# Minibinder swaps against a HigA antidote protein

The target was the HigA family addiction module antidote protein from Dyella telluris.

Target sequence: MRLTLAPPPAPPPVLLHPRLQIDTATRLRSPGVVLRDDFMRPNSVSANELARRSGIPAWHIRCVLVGAPIHAEEAWRLADALNTSALYWLLLQARYDLDQVMRSNSRGVRGVE

Starting binder: SDDDSSEEAYKKLLKLAEKEAKYLVKQLKKELKGAGPGEREKLVEKYLQQFLQKMDEAYDKLQ

A model of the two together, with the target as the first chain:
Amino acid sequence: MRLTLAPPPAPPPVLLHPRLQIDTATRLRSPGVVLRDDFMRPNSVSANELARRSGIPAWHIRCVLVGAPIHAEEAWRLADALNTSALYWLLLQARYDLDQVMRSNSRGVRGVE
Amino acid sequence: SDDDSSEEAYKKLLKLAEKEAKYLVKQLKKELKGAGPGEREKLVEKYLQQFLQKMDEAYDKLQ
Repeated sequence: MRLTLAPPPAPPPVLLHPRLQIDTATRLRSPGVVLRDDFMRPNSVSANELARRSGIPAWHIRCVLVGAPIHAEEAWRLADALNTSALYWLLLQARYDLDQVMRSNSRGVRGVE
Repeated sequence: SDDDSSEEAYKKLLKLAEKEAKYLVKQLKKELKGAGPGEREKLVEKYLQQFLQKMDEAYDKLQ
């Protein structure tokens, strides 16, 4: 039986989510920092409250806030909880990962996580 | 199946985004080895633009 869970709505058109238009002249923020500073703090949303809204376990949200990567499943759930597109979070993650390659290249091998 | 295929297509797009990002990170690592110091930030921007363009194209096909 196919089960249609209530997934997040389709993202807006190809134009990137407005928050992806961030200042490139400043230090690039991780997706976790964006989540904390642009979504959670301004709206007084705790990790526990975000966990209830999104269905992402609170421990996982806390990991994201300190640098754990956002994958497709988290992006899907965050989009629903925060009224963004899911692709937005994956774009933030990809941008951060590419920048981190440049910055971590001088210190040797780094796992992608 | 056809109505569920829209949701599946979007989930496939998210998986494509993850796959493309991992691929581009690997390619950037290779190209950074061959790049001079003055080219590194330009290379990161190049790969970011490639990623964004690929996602734009894939999203357009989703419609």

All structures and effects on binding described here were computed, not measured.

## E18Y/L28N/Y59E

The binder's Glu18 touched the target's His71, Leu28 lay against Leu98 and Val101, and Tyr59 contacted Pro11 and Pro13, hydrogen-bonding to the Pro11 backbone. Predicted affinity fell steeply from the starting design, and the mutant had no reliable pose. Putting polar groups at two hydrophobic contacts may have contributed.

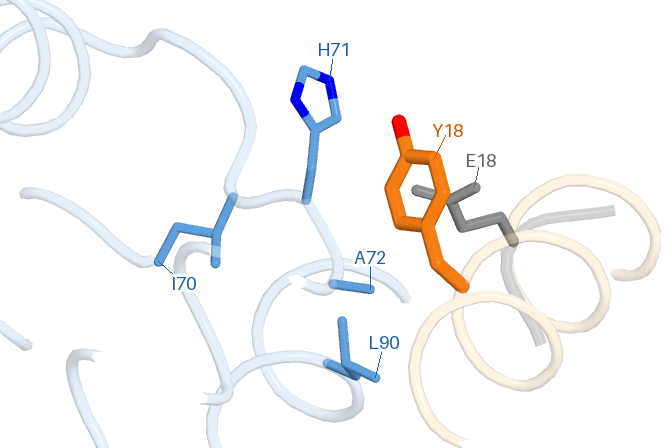
E18Y near target His71 and Ala72, with the old side chain gray, the new one orange and target residues blue. Here and below, any dashes link polar atoms that lie close in one sampled model; only those that persist from model to model count as bonds in the text.

## S1W/E7Y/K29M

Ser1 had no stable partner, while Glu7 rested on the target's Trp76 and Lys29 on Val101. The swaps were predicted to be very damaging. Trp1 found no partner and Tyr7 and Met29 kept the old ones. The binder's Lys11 lost Trp76, but that hardly explained so large a drop.

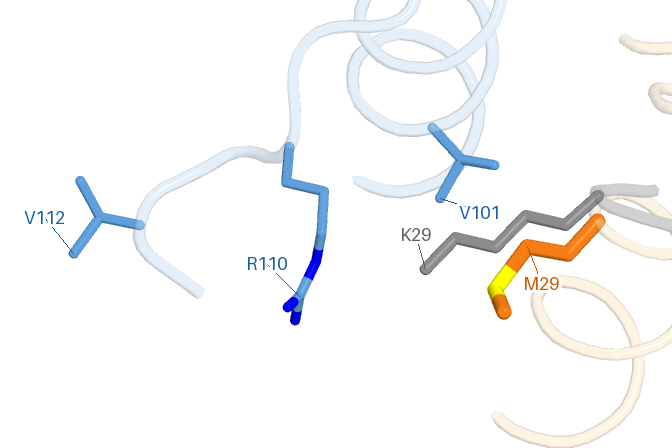
K29M with target Val101, Arg110 and Val112.

## L28M/E41A

Leu28 sat against the target's Leu98 and Val101, and Glu41 against Met102. This pair was predicted to impair binding. Met28 kept both partners, but Ala41 only grazed Met102, and the binder's Tyr10 lost a hydrogen bond to the target's Leu87 backbone. Alanine's short reach or methionine's flexibility could have been responsible.

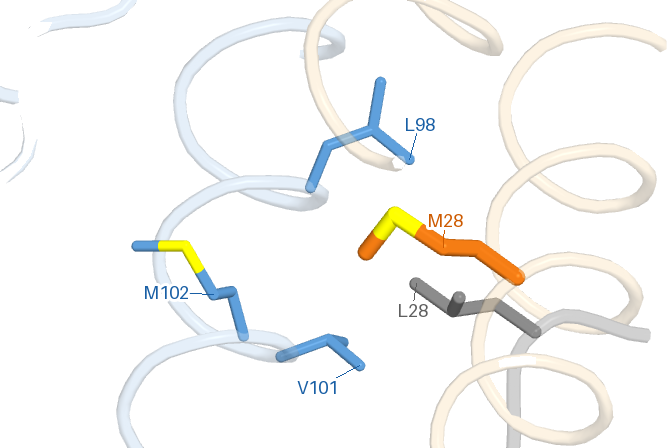
L28M with target Leu98, Val101 and Met102.

## E7T/L14W/A17Q

Glu7 touched the target's Trp76, Ala17 touched Leu90, and Leu14 nestled among Trp76, Ala86, Leu87 and Leu90. Predicted affinity fell sharply. No dependable pose emerged, possibly because tryptophan was too bulky for the space leucine had filled.

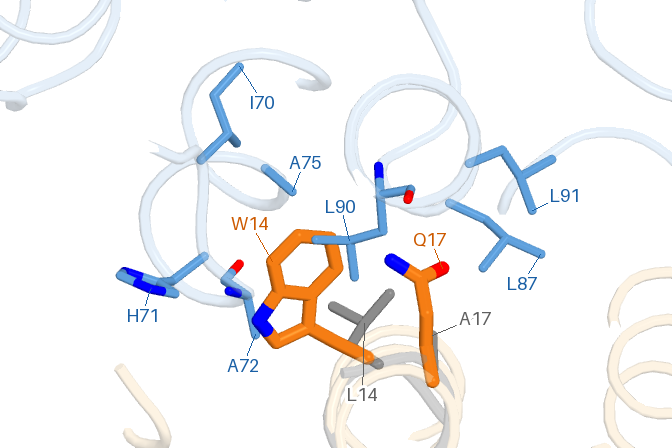
L14W and A17Q overlaid on the earlier design's pose, near target Ala72, Leu87 and Leu90.

## E7P/E18N

Glu7 and Glu18, both in the binder's first helix, contacted the target's Trp76 and His71 respectively. The mutant was predicted to impair binding severely. Pro7 held no lasting contact, and Asn18 only brushed Ala72 and Leu90. Both anchors were thus weakened, and proline may also have disturbed the helix.

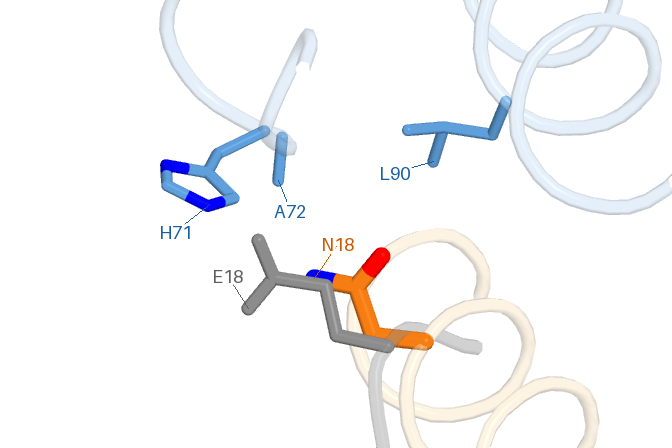
E18N with target His71, Ala72 and Leu90.

## E18N/Y59I

Glu18 met the target's His71, while Tyr59 lay on Pro11 and Pro13 and bonded to the Pro11 backbone. A large fall in predicted affinity followed. Asn18 scarcely reached His71, and Ile59, lacking a hydroxyl, touched Val14 and Leu87 instead. Losing either the acid or the aromatic ring might have mattered.

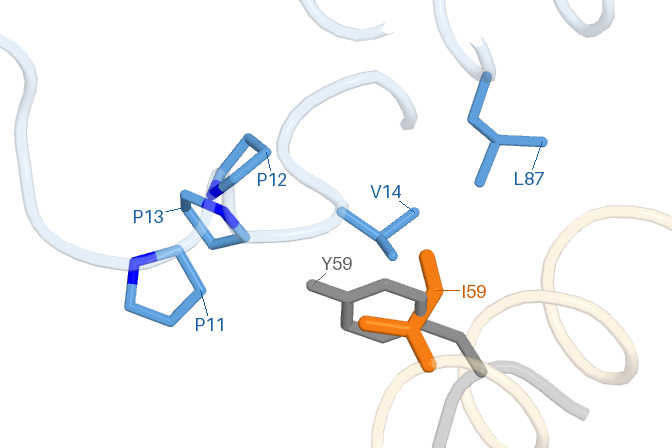
Y59I with target Pro11, Pro13, Val14 and Leu87.

## L14F/D56L

Leu14 occupied the target's Trp76, Ala86, Leu87 and Leu90 patch, and Asp56 touched Val14. These swaps were predicted to be highly damaging, leaving no credible pose. As with tryptophan, an aromatic ring at binder position 14 may have fitted poorly, though D56L was not tested separately.

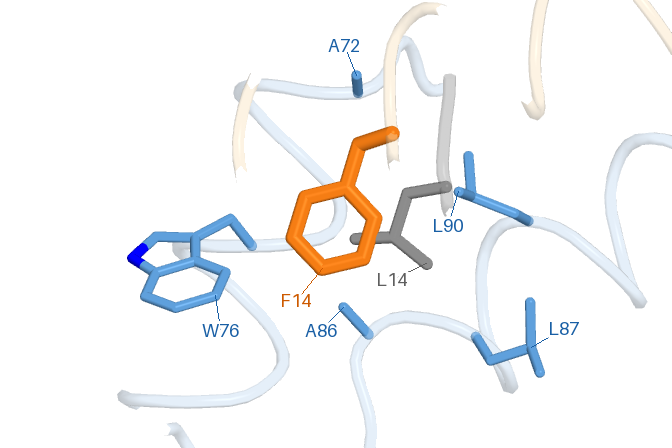
L14F with target Trp76, Ala86, Leu87 and Leu90.

## K11R/L32I

Lys11 leaned on the target's Trp76, and Leu32 on Val101 and Met102. Predicted affinity rose, and this mutant became the running best, with both swaps carried forward. Arg11 kept Trp76 and formed a salt bridge with Glu73, Ile32 added Asn105, and the binder's Lys15 reached the target's Ala72. These conservative swaps probably helped by extending existing contacts, although their shares could not be separated.

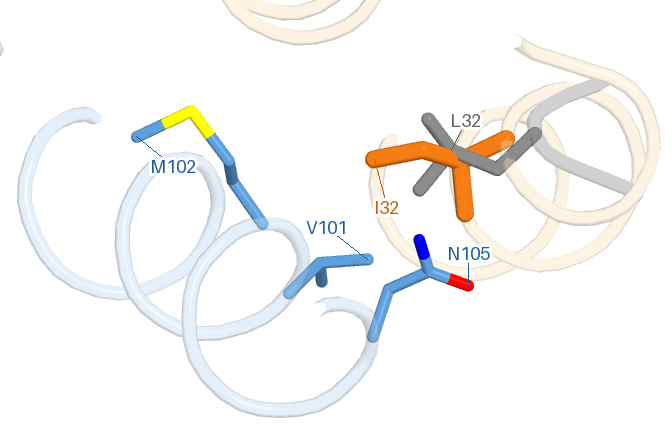
L32I with target Val101, Met102 and Asn105.

## K29H/L48V/D56S

In the running best, Lys29 touched the target's Val101, Leu48 contacted Ile22, Arg95 and Leu98, and Asp56 grazed Leu15. The swaps were predicted to be tolerated but were not kept. The pose shifted, with His29 still on Val101, Val48 giving up only Ile22, and Ser56 brushing Leu16. The main helical contacts apparently sufficed.

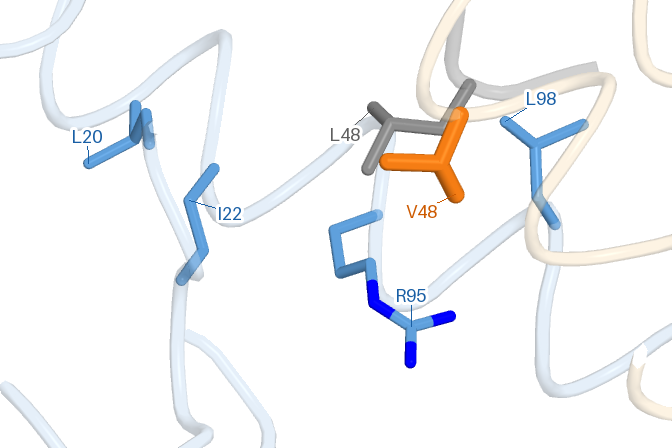
L48V with target Ile22, Arg95 and Leu98.

## E18D/V44A

Glu18 rested on the target's His71, and Val44 on Leu98 and Met102. Predicted affinity held roughly level, so the running best stood. Asp18 kept His71 and hydrogen-bonded to the Ala72 backbone, while Ala44 lost Leu98. Elsewhere, the binder's Arg40 bonded to the target's Met102 backbone and Lys15 left Ala72. Gains and losses may have cancelled.

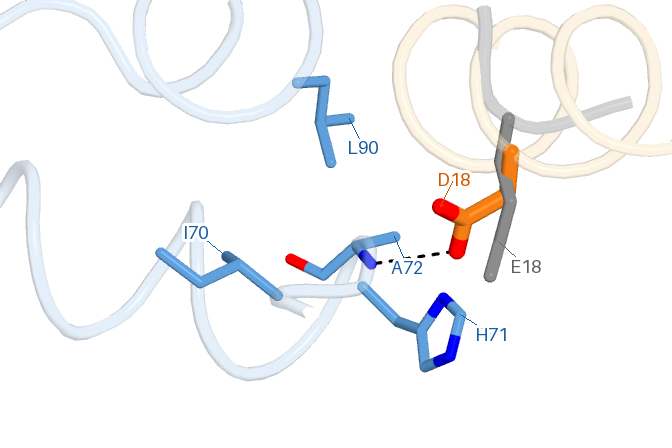
E18D with target His71 and Ala72.

## L24N/I32Y/R40Q

Leu24 skimmed the target's Leu98, Ile32 contacted Val101, Met102 and Asn105, and Arg40 lay on Met102. The combination was predicted to be damaging. In a shifted pose, Asn24 still skimmed Leu98 and Tyr32 added a bond to the Met102 backbone, but Gln40 had no stable contact. Losing arginine's reach perhaps outweighed the new bond.

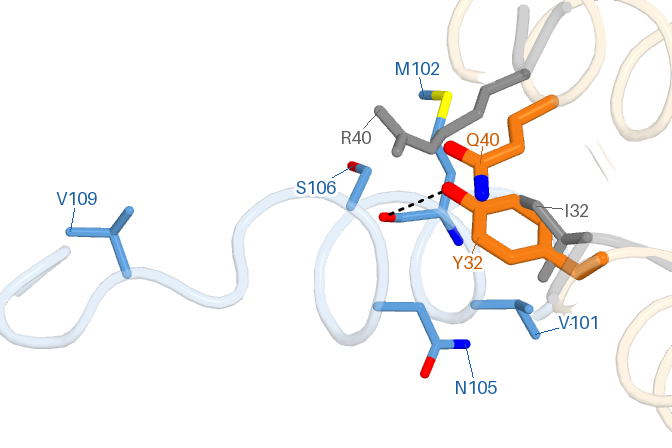
I32Y and R40Q with target Val101, Met102 and Asn105.

## L52I/Y59W

In the running best, Leu52 only grazed the target's Arg19 and Leu91, and Tyr59 had no consistent partner. Predicted affinity was about unchanged, and neither swap was retained. The pose moved, placing Ile52 on Leu91 and Trp59 on Leu16, while the binder's Tyr10 bonded to the target's Ala86 backbone. Preserving each side chain's character may explain the tolerance.

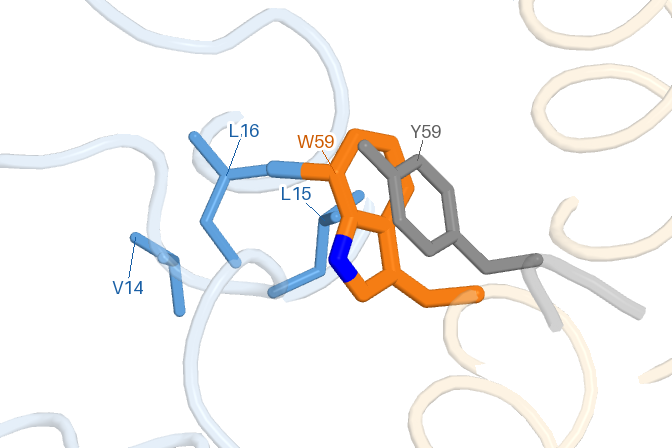
Y59W with target Val14, Leu15 and Leu16.

## R11F/L14E

Arg11 paired with the target's Glu73 and lay on Trp76, while Leu14 contacted Ala72, Trp76, Ala86, Leu87 and Leu90. The swaps were predicted to impair binding greatly, and no trustworthy pose was found. Removing a salt bridge while pushing a charge into a hydrophobic patch was a plausible cause.

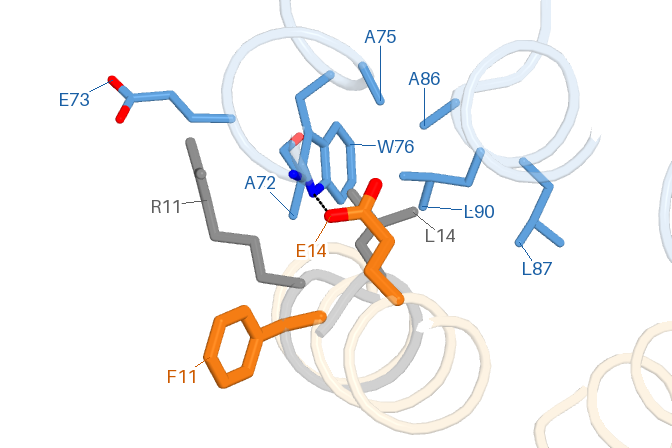
L14E and R11F with target Glu73, Trp76, Leu87 and Leu90.

## R11I/L28F/E41A

Arg11 engaged the target's Glu73 and Trp76, Leu28 touched Leu98 and Val101, and Glu41 touched Met102. Predicted affinity fell a long way. Ile11 kept only Trp76, Phe28 added Met102, and Ala41 lost contact. The pose shifted: the binder's Glu18 bonded to His71, but Tyr10 lost its bond to Leu87, and Ala17 and Ala21 left Leu90 and Ala94. The larger ring may have levered the first helix away.

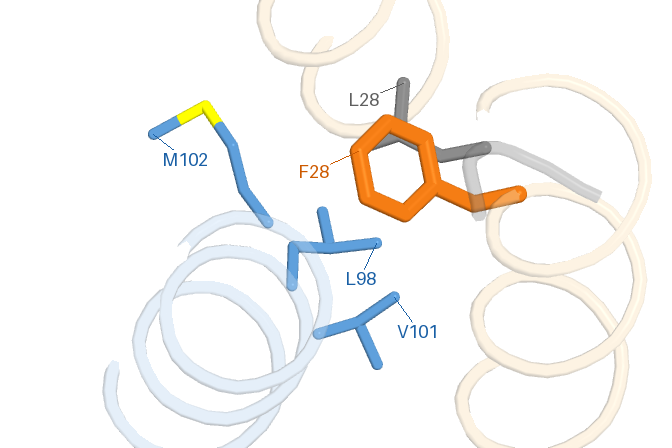
L28F with target Leu98, Val101 and Met102.

## A17L/V44A/F51W

Ala17 touched the target's Leu90, Val44 touched Leu98 and Met102, and Phe51 lay on Leu91 and Ala94. The mutant was predicted to be advantageous and became the running best, all three swaps included. In a shifted pose, Trp51 covered Leu90 as well, Leu17 only brushed Leu87 and Leu90, and Ala44 kept just Met102. The binder's Arg40 bonded to the Met102 backbone, as in the earlier V44A mutant. The broader indole ring was a likely contributor, though it was never tested alone.

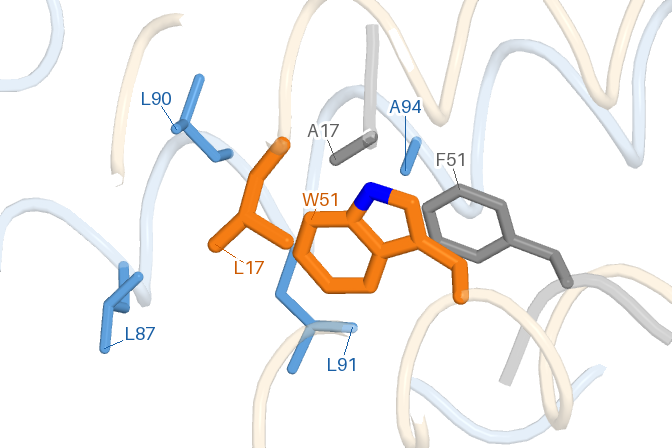
F51W and A17L with target Leu87, Leu90, Leu91 and Ala94.

## V25A/E45D

Val25 sat on the target's Asp97 and Leu98, whereas Glu45 had no regular partner. The pair was predicted to be tolerated and was not adopted. Ala25 merely skimmed Leu98 and Val101, the binder's Ile32 traded Val101 for Asn105, and Arg40 left Met102. New contacts may have compensated: Asp45 with the target's Gln21, and Glu41 with Asp23 and Thr24.

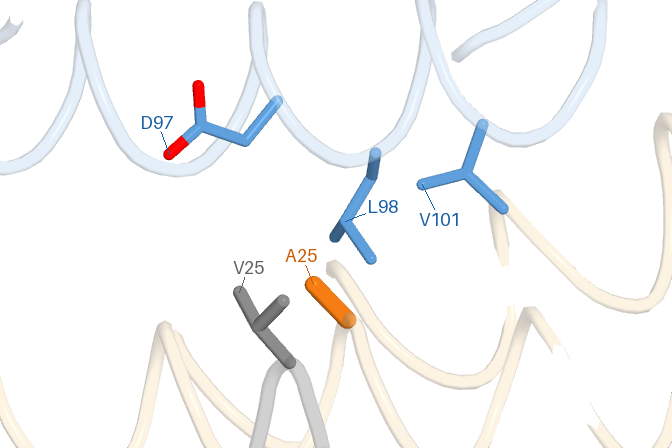
V25A with target Asp97, Leu98 and Val101.

## V25Y/Y59V

Val25 contacted the target's Asp97 and Leu98. Tyr59 now lay on Ala10, Pro11 and Leu87, hydrogen-bonding to the Ala10 backbone. Predicted affinity fell heavily. Tyr25 touched only Val101, Val59 hardly reached Leu87, and the binder's Arg40 stopped resting on Met102. Tyrosine was perhaps too large at 25, and valine too small at 59.

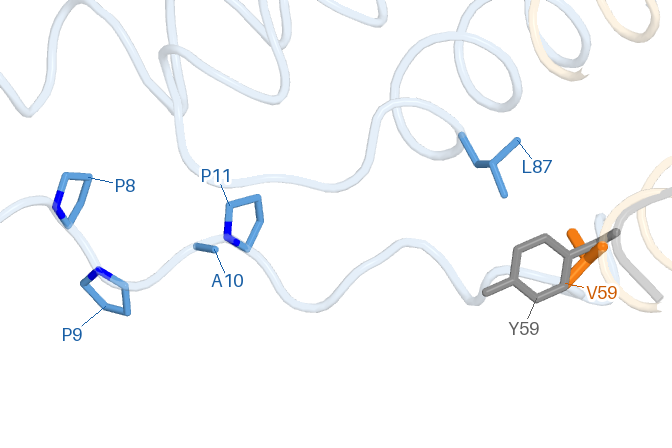
Y59V with target Ala10, Pro11 and Leu87.

## E18D/E45D

Glu18 touched the target's His71 and Ala72 and bonded to the Ala72 backbone, while Glu45 had no lasting contact. The swaps were predicted to be neutral and were not kept. Asp18 retained the backbone bond and added one to His71, and Asp45 met Gln21 and bonded to the Ile22 backbone. The binder's Lys22 reached His71, but its Glu41 approached the target's Asp23, and that repulsion may have offset the gains.

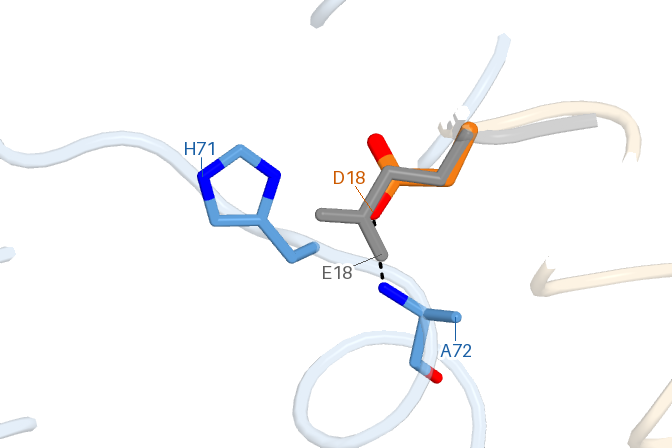
E18D with target His71 and Ala72.

## The resulting design

The best design overall carried K11R/A17L/L32I/V44A/F51W. It had a confidently modelled interface and was predicted to improve binding over the start.

Final binder: SDDDSSEEAYRKLLKLLEKEAKYLVKQLKKEIKGAGPGEREKLAEKYLQQWLQKMDEAYDKLQ

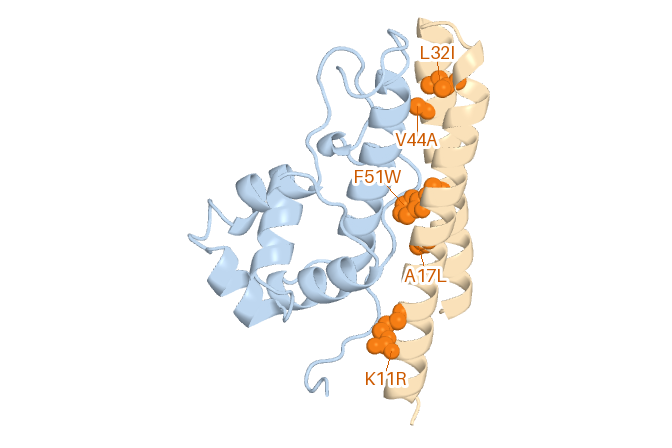
The final complex, with the target pale blue, the binder pale orange and the changed side chains as orange spheres.

## What the target wants from a binder

The predictions favored hydrophobic side chains of well-matched size along the target's helices from Trp76 to Met102. On the binder, that meant leucine at 14 against Trp76, Ala86, Leu87 and Leu90, leucine at 28 against Leu98 and Val101, isoleucine at 32 by Val101 and Met102, and tryptophan at 51 over Leu90, Leu91 and Ala94. Small residues suited 25 and 44, and leucine or valine suited 48.

Around this core, they favored glutamate or aspartate at 18 beside the target's His71 and Ala72, a large aromatic at 59 near the proline-rich loop, and Arg40 and Glu41 by Met102. Glu7, Tyr10 and Arg11 belonged on the target's Trp76, although Arg11's salt bridge did not persist in the final model.

Swaps to avoid were those seen in mutants with lower predicted affinity: aromatics or charge at 14, replacement of Glu7, Arg11 or Leu28, a neutral residue at 18, tyrosine at 25, alanine at 41 and non-aromatics at 59. Every mutant combined swaps, so each of these preferences remained an inference.